# Nanobody mutations against THEM4, worked one variant at a time

Target, acyl-coenzyme A thioesterase THEM4, numbered sequentially along the chain shown: MTAEFTVKPAHQGAPGLAHGGVLATALDETLGSLNWLLRTIAVTGRLETDFVRPVPVDTVLHLDARITAVHGRKIYSTATGRIGGPEGPVAVRADALFIEVKVDHFIENGRPAEIQAAMADPDQVKRARAFEVNP

Starting nanobody, numbered the same way: QVQLQESGGGLVQAGGSLRLSCAASGRTSGITAQAWFRQTPGKEREFVAAIILVINPLLYADSVKGRLTISRGNAKNTVSLQMNVLKPDDTAVYYCAAIYGGHFSYYAYWGQGTQVTVSS

Predicted starting complex, target first:
């Protein structure tokens, strides 16, 4: 999976440069969307981000992300983000761990009142299952 | 709750271009992503492209890398898919989806689809 994230002035931290938390958000959304390809629901267990070089405002960050391993319920993924074009220098890297879960996981570990309200709606429970995005 | 209307499909020669649009109406405030999927007869829907509405990263399947561009449309709650250098393998019904639950994808609403046919 590839992604493109355009840094706007609203995304800056230091003047003229992307906020590190905004870059981490782009990486997390890109890495998490890989789970669509496995047709599963997973929650983030860990996100590790390396900020290798500054990313200026009005720069397009070119992300390449892939699943590296699946071991039981653990899904390992990695991303590299480049500036100056898709073949340009690396500006960010991330490694993520996702934990595969079922709807029952949210029933067992969430707040009882909110979980009971969600489970009382059959359409919400049916829709809460992972949808198929890639066979 | 949410209605999605795809448009812009049709018949095109290999190497040609099409622009698909998807307009969302109704209760749109809970949408966290808008995406395009495609399906050929006898196969499951496959991911094509998405825009994640928090900070707007654009996502693409490897099979369409460099040929397709997703963007926000001119009209409110509209996304577009610019499709270039089309191949016979791109022949499919293209579905728009409105996704709730972020990248965890708890559920989606689907459009009715628009046919894209690429002839050799």
């Amino acid at each position: 999976m590839t992604a493109e994230f355009t840094v706007k002035p609203a995304h800056q931290g230091a003047p003229g440069l992307a906020h590190g938390g905004v870059l981490a958000t782009a990486l997390d959304e890109t890495l998490g969307s890989l789970n669509w390809l496995l047709r599963t629901i997973a929650v983030t267990g860990r996100l590790e981000t390396d900020f290798v070089r500054p990313v200026p405002v009005d720069t397009v960050l070119h992300l390449d992300a892939r699943i590296t391993a699946v071991h039981g319920r653990k899904i390992y993924s990695t991303a590299t983000g480049r500036i100056g074009g898709p073949e340009g220098p690396v500006a960010v890297r991330a490694d993520a761990l996702f934990i595969e879960v079922k709807v029952d996981h949210f029933i067992e570990n969430g707040r009882p009142a909110e979980i009971q309200a969600a489970m009382a709606d059959p359409d919400q429970v049916k829709r809460a299952r992972a949808f198929e995005v890639n066979p | 709750q949410v209605q999605l209307q795809e448009s812009g499909g049709g018949l095109v020669q290999a190497g040609g271009s099409l622009r698909l649009s998807c307009a969302a109406s109704g209760r749109t405030s809970g949408i966290t992503a808008q995406a395009w999927f495609r399906q050929t007869p006898g196969k499951e829907r496959e991911f094509v492209a998405a825009i994640i509405l928090v900070i707007n990263p654009l996502l693409y399947a490897d099979s369409v890398k460099g040929r397709l561009t997703i963007s926000r449309g001119n009209a409110k709650n509209t996304v577009s898919l610019q499709m270039n250098v089309l191949k016979p393998d791109d022949t499919a019904v293209y579905y728009c989806a409105a996704i709730y639950g972020g990248h965890f994808s708890y559920y989606a609403y689907w459009g009715q689809g628009t046919q894209v046919t690429v002839s050799s």

Every structure and binding effect described here is computed, not measured in a laboratory.

## T32H with F104L

Problem: The template is always the best design so far, here the starting nanobody. Could you give me your verdict on T32H plus F104L: a predicted help, a hindrance, or neither for binding THEM4?

Solution: A help, by prediction, and the pair becomes the new template. In CDR1, Thr32 has no steady target contact, while His32 hydrogen-bonds to target Glu29. In CDR3, Phe104 lies against target Ala42 and Val43; Leu104 keeps Val43 and adds Phe106. Binder His103 loses its own hydrogen bond to Glu29, so the gain is not free. Leucine probably suits this greasy patch, but the two mutations are not separated.

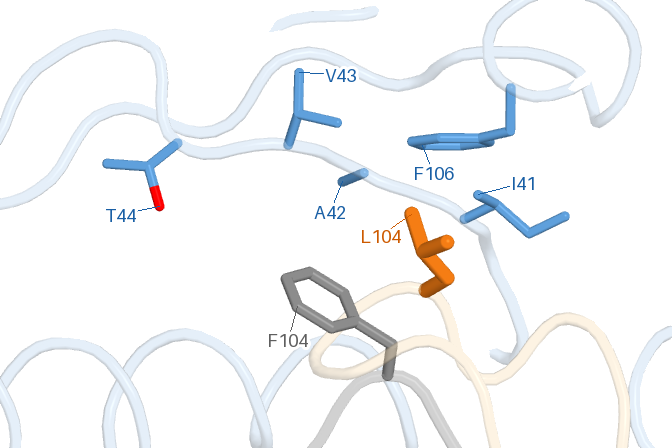
Close-up of F104L, with the old side chain gray, the new one orange and target residues, including Val43 and Phe106, blue. Dashes in these pictures mark polar contacts in a single prediction; the discussion ignores those that don't recur across predictions.

## I55L with H103D

Problem: Is the predicted effect of I55L plus H103D on affinity positive, negative, or null?

Solution: Null, so the template stays. In CDR2, Ile55 sits among target Phe5, His11, Thr25 and Ala26, and Leu55 keeps them all while reaching Val22. In CDR3, His103 rests on target Glu29 and Gly32, but Asp103 only grazes Ala42. Binder Ser105 also loses its hydrogen bond to target Trp36. An acid is probably a poor neighbor for Glu29, which may offset any benefit from Leu55.

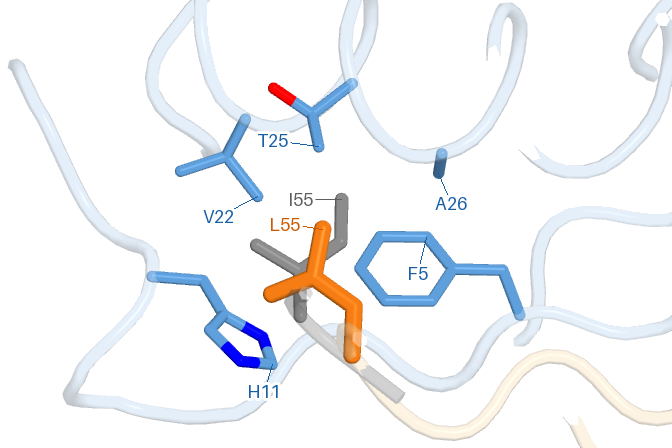
Close-up of I55L, with target Phe5, His11, Val22, Thr25 and Ala26.

## L104Y with Y107Q

Problem: Choose one label for the predicted effect of L104Y plus Y107Q: beneficial, detrimental, or neutral.

Solution: Neutral, and the template is unchanged. Both residues are in CDR3. Tyr104 holds target Val43 and Phe106, as Leu104 does, and adds Ala42. Tyr107 packs against target Gln124 and Ala128, whereas Gln107 makes only glancing contacts there. A gain at one site may be paying for a loss at the other, though the pair cannot show this directly.

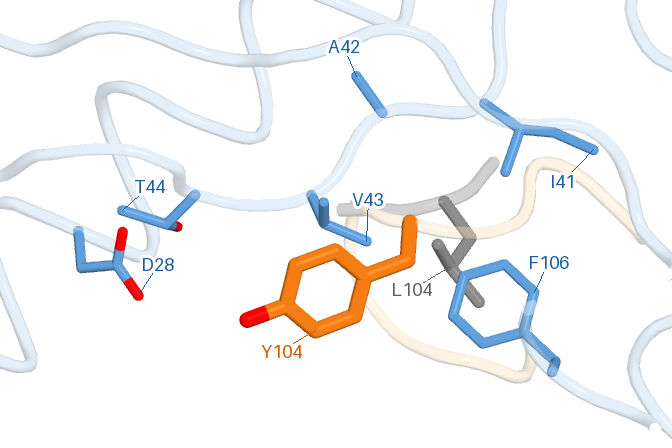
Close-up of L104Y, with target residues including Ala42, Val43 and Phe106.

## I52P with L58I

Problem: I'd be thankful to know whether the I52P plus L58I variant is predicted to lose or gain affinity relative to the template.

Solution: It loses affinity, by a large predicted margin, and is dropped. Both mutations are in CDR2, and their direct contacts survive: Pro52 still touches target Glu29, and Ile58 keeps the backbone-to-backbone hydrogen bond with target Glu4. The nanobody does shift on the target, and binder Leu104 loses Phe106. Those changes are small beside the size of the drop, so the contacts leave it largely unexplained.

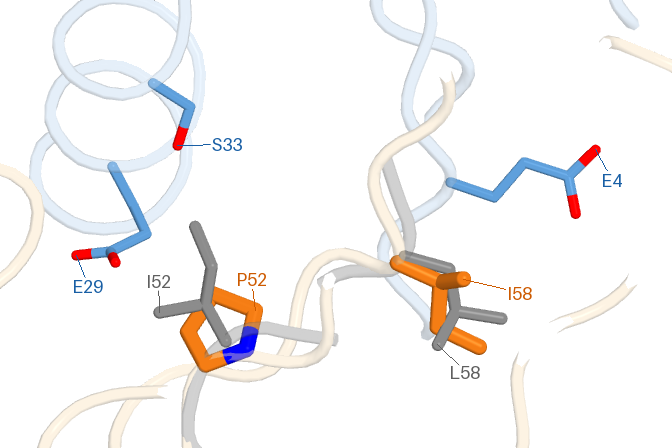
Close-up of L58I and I52P, with target Glu4, Glu29 and Ser33.

## H103D, S105R and Y106L

Problem: Which direction is binding predicted to move with H103D, S105R and Y106L, all in CDR3?

Solution: Nowhere; it stays flat, and the template stands. Arg105 gains a salt bridge with target Glu29 and still packs on Trp36, but gives up the contact Ser105 makes with Phe131. Asp103 brings its negative charge close to target Asp28. Leu106 keeps Tyr106's contact with Ile41 but not the one with Val103. Elsewhere, binder Phe47 and Ala50 lose Trp36. The new salt bridge is probably offset by these losses.

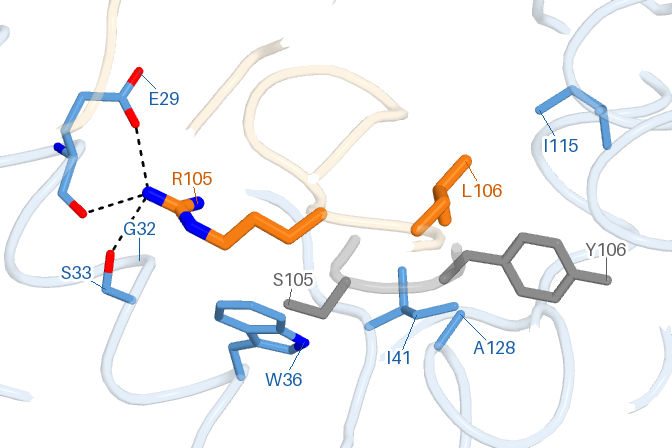
Close-up of S105R and Y106L, the old binder laid onto the new pose, with target residues including Glu29, Trp36 and Ile41.

## H103P with Y106L

Problem: Could you give me your verdict on H103P plus Y106L: a predicted help, a hindrance, or neither?

Solution: Neither, really, according to the model; the template remains. Pro103 merely brushes target Glu29, where His103 packs on both Glu29 and Gly32. Leu106 does more than Tyr106, exchanging Val103 for Phe106 and Ile115 while holding Ile41. The framework residue Trp110 loses target Phe131. Leucine probably fits this oily surface well, but its separate effect stays hidden.

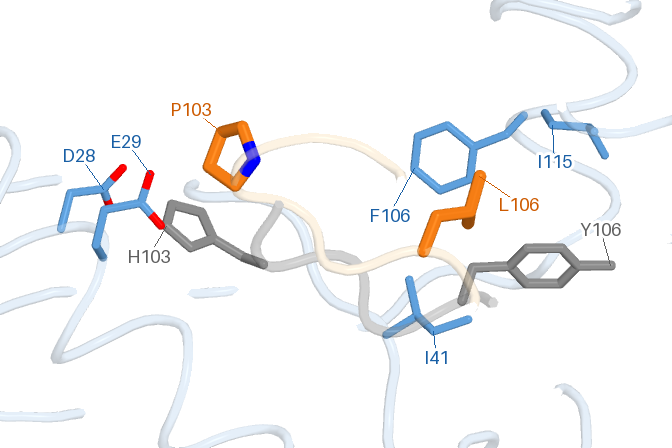
Close-up of Y106L and H103P, the old binder laid onto the new pose, with target residues including Glu29, Ile41 and Phe106.

## I52G, I55F and Y107G

Problem: Is the predicted effect of I52G, I55F and Y107G on affinity positive, negative, or null?

Solution: Negative, and strongly so; the template is kept. In CDR2, Gly52 has no side chain to hold target Glu29, and Phe55 touches only Val22 and Thr25, losing Phe5, His11 and Ala26. In CDR3, Gly107 gives up Tyr107's packing on Gln124 and Ala128. The likely cause is lost side-chain surface at several places at once, with no single mutation to blame.

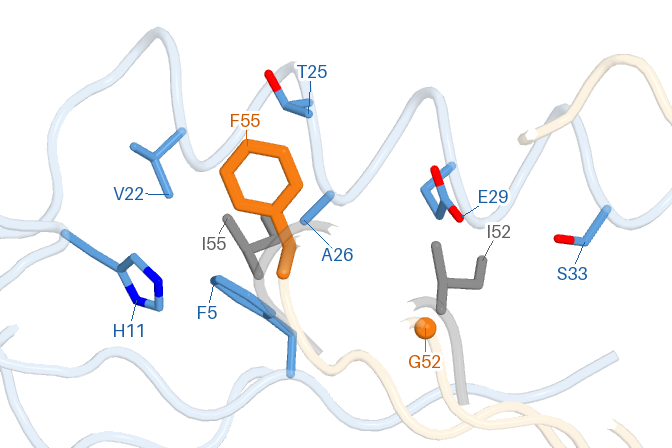
Close-up of I55F and I52G, with target residues including Phe5, His11, Ala26 and Glu29.

## L58F, L59N and Y106F

Problem: Choose one label for the predicted effect of L58F, L59N and Y106F: beneficial, detrimental, or neutral.

Solution: Detrimental, by a wide predicted margin, so the template holds. In the template, Leu58 in CDR2 pairs backbone to backbone with target Glu4, its neighbor Leu59 packs on Met1 and Ala3, and Tyr106 in CDR3 lies on Ile41 and Val103. For the variant, the model cannot place any of the three new residues reliably, so there are no trustworthy contacts from which to draw a cause.

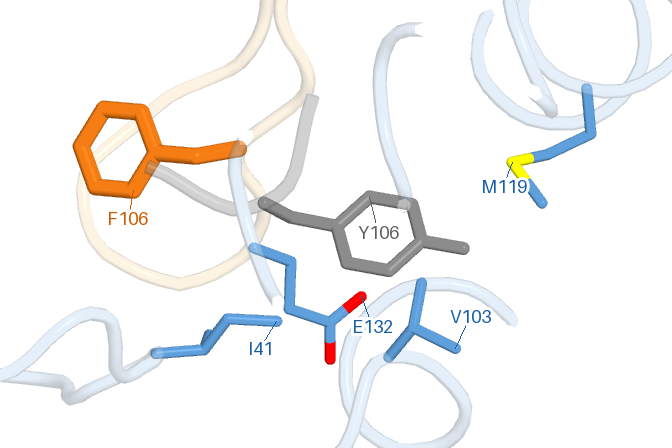
Close-up of Y106F, the variant laid onto the earlier design's pose, with target residues including Ile41 and Val103.

## I55L with Y106L

Problem: I'd be glad to learn whether the I55L plus Y106L variant is predicted to lose or gain affinity relative to the template.

Solution: It gains affinity in the prediction and becomes the new template. Leu55 keeps Ile55's target neighbors, Phe5, His11, Thr25 and Ala26, and adds Val22. Leu106 keeps Ile41 and trades Val103 for Phe106. Binder His103 also regains a hydrogen bond to Glu29. Two flexible, greasy side chains probably match two greasy surfaces, though the credit is shared.

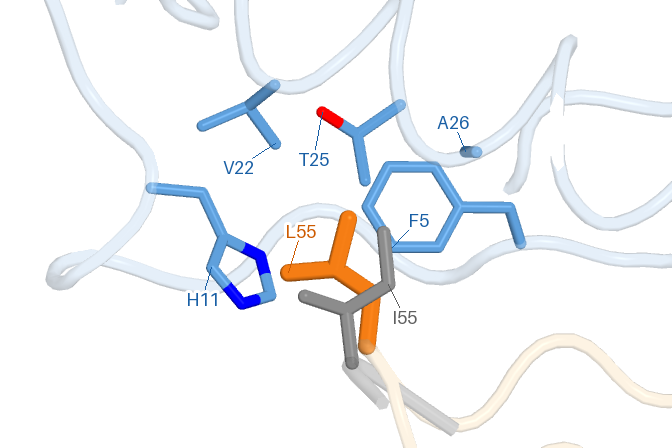
Close-up of I55L, with target Phe5, His11, Val22, Thr25 and Ala26.

## I52V, V54A and L58K

Problem: Which direction is binding predicted to move with I52V, V54A and L58K, all in CDR2?

Solution: Downward, plainly, and the template stays. Val52 still packs on target Glu29, but Ala54 hardly reaches it, unlike Val54. Lys58 keeps the backbone pairing with target Glu4. Framework Phe37 loses Phe131. Trimming hydrophobic surface at 52 and 54 may contribute, but the three effects cannot be told apart.

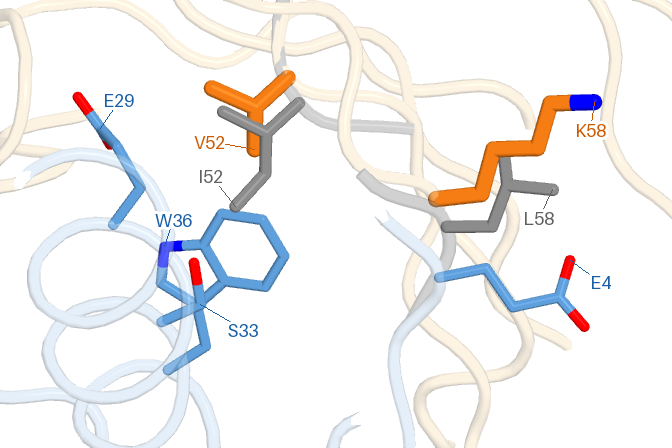
Close-up of L58K and I52V, with target Glu4, Glu29, Ser33 and Trp36.

## L55D with Y109A

Problem: Could you give me your verdict on L55D plus Y109A: a predicted help, a hindrance, or neither?

Solution: A hindrance, and a large one by prediction; the template survives. Leu55 touches target Phe5, His11, Val22, Thr25 and Ala26, while Asp55 keeps only His11, now with a hydrogen bond. In CDR3, Ala109 loses Tyr109's hydrogen bond to Gln124. The pose shifts, and Ile52 and Val54 leave Glu29. A charge placed in a mostly hydrophobic pocket is a likely contributor.

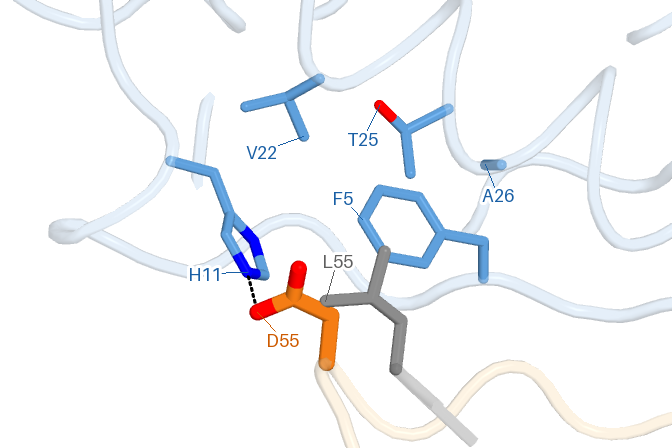
Close-up of L55D, with target Phe5, His11, Val22, Thr25 and Ala26.

## L55V, P57G and L58V

Problem: Is the predicted effect of L55V, P57G and L58V on affinity positive, negative, or null?

Solution: Negative, again by a large margin, with the template unchanged. All three lie in CDR2. Val55 reaches only Phe5 of Leu55's five target neighbors. Gly57 does little, but Pro57 also makes only light contacts. Val58 preserves the backbone pairing with Glu4 and even packs on it. The pose shifts as well. Valine is probably too short to fill the pocket at 55, though the others may matter too.

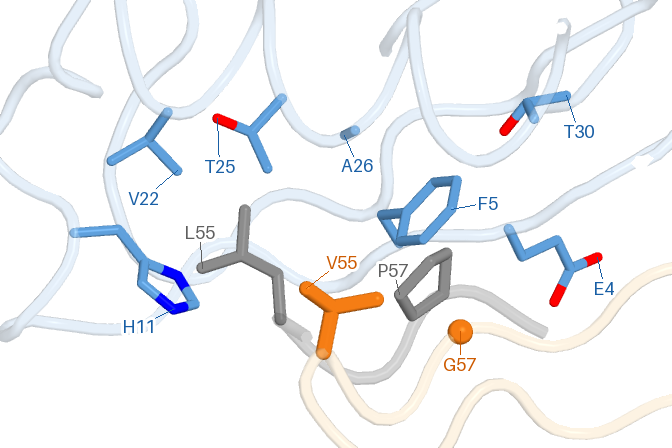
Close-up of L55V and P57G, with target residues including Glu4, Phe5, Val22 and Ala26.

## I31M, N56D and P57I

Problem: Choose one label for the predicted effect of I31M, N56D and P57I: beneficial, detrimental, or neutral.

Solution: Beneficial, and this variant becomes the template. In CDR2, Pro57 only skims the target, whereas Ile57 packs on Phe5, Ala26 and Glu29. Nearby Leu59 gains Thr30 and Trp36, while Val54 loses its packing on Glu29. Met31 in CDR1 has no steady target contact, like Ile31, and Asp56 touches Glu4 as lightly as Asn56. Ile57's added hydrophobic contact is the likeliest source of the gain, but it is not tested alone.

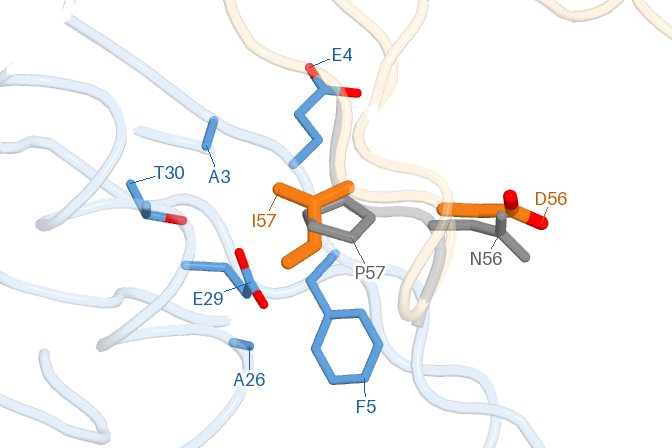
Close-up of P57I and N56D, with target residues including Glu4, Phe5, Ala26 and Glu29.

## S29E with V54S

Problem: I'd be thankful to hear whether the S29E plus V54S variant is predicted to lose or gain affinity relative to the template.

Solution: Neither gain nor loss is predicted, and the template stands. Residue 29, in CDR1, has no steady target contact as serine or as glutamate. In CDR2, Val54 only lightly touches Thr25 and Glu29, and Ser54 keeps just a faint contact with Glu29. With so little contact at either site, there is probably little to lose.

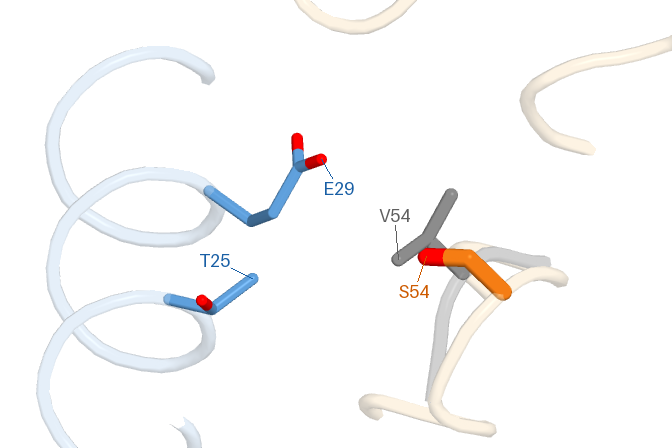
Close-up of V54S, with target Thr25 and Glu29.

## L55G with Y109L

Problem: Which direction is binding predicted to move with L55G plus Y109L?

Solution: Downward, plainly, so the template is retained. Gly55 leaves only a faint contact with Phe5 where Leu55 fills a five-residue pocket. Leu109 still packs on target Gln124 and adds Arg127, but it cannot make Tyr109's side-chain hydrogen bond. The emptied pocket is a probable cause, with the lost polar contact a possible partner.

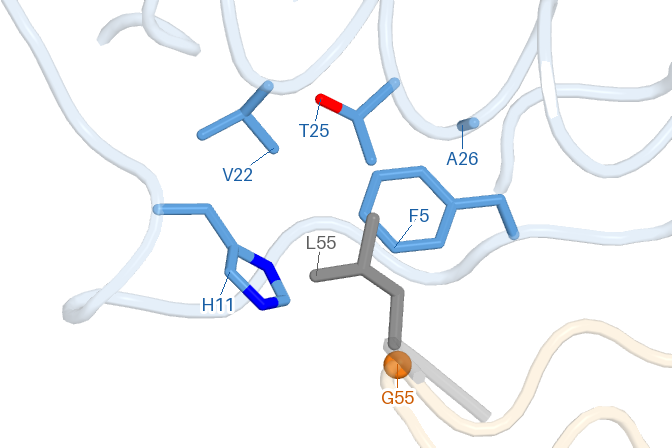
Close-up of L55G, with target Phe5, His11, Val22, Thr25 and Ala26.

## I52F with L106T

Problem: Could you give me your verdict on I52F plus L106T: a predicted help, a hindrance, or neither?

Solution: A hindrance, plainly, in the prediction; the template is kept. Phe52 holds Glu29 and adds Trp36, so contact there grows. Thr106, however, loses Ile41 and Phe106 and packs on Phe131 instead. His103 also loses its hydrogen bond to Glu29. Threonine, smaller and more polar than leucine, probably suits the greasy surface less, but Phe52 is not cleared of blame.

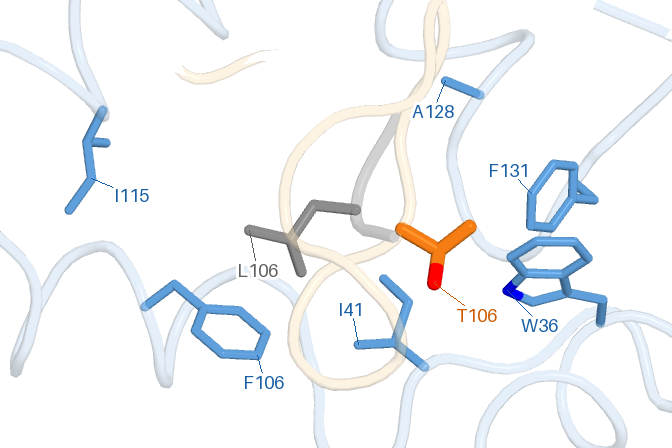
Close-up of L106T, with target residues including Ile41, Phe106 and Phe131.

## The final design

The best design is the I31M, N56D and P57I variant, which also carries T32H, F104L, I55L and Y106L. It is predicted to bind far better than the starting nanobody.

Final nanobody: QVQLQESGGGLVQAGGSLRLSCAASGRTSGMHAQAWFRQTPGKEREFVAAIILVLDILLYADSVKGRLTISRGNAKNTVSLQMNVLKPDDTAVYYCAAIYGGHLSLYAYWGQGTQVTVSS

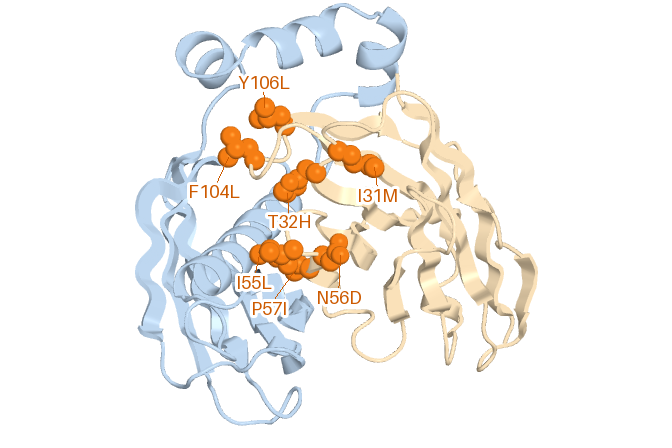
The whole final complex, with the target pale blue, the binder pale orange and the side chains that differ from the start shown as orange spheres.

## What THEM4 wants from a binder

Problem: Which positions carry the interface, what does each need, and what is best avoided?

Solution: The predictions favor a greasy CDR2. Leu55 fills the pocket of Phe5, His11, Val22, Thr25 and Ala26; aspartate, glycine, valine and phenylalanine there all appear in losing variants, always with company. Ile57 extends that contact. Ile52 is best left alone, since proline, glycine, valine and phenylalanine all fall in losing sets, though none is tested singly. Leu58 deserves the same caution: its backbone pairing with Glu4 often survives mutation, yet those variants still lose.

In CDR3, leucine at 104 and 106 suits the surface around Ile41, Val43 and Phe106. Tyrosine at 104 appears tolerable, while threonine at 106 looks doubtful. Tyr109 is worth keeping for its hydrogen bond to Gln124. Near acidic Asp28 and Glu29, His32 and His103 offer hydrogen bonds, and an added acid at 103 brings no predicted gain.

Avoid charge or missing bulk in the pocket at 55, and do not assume that one new contact, even a salt bridge, pays for several lost ones.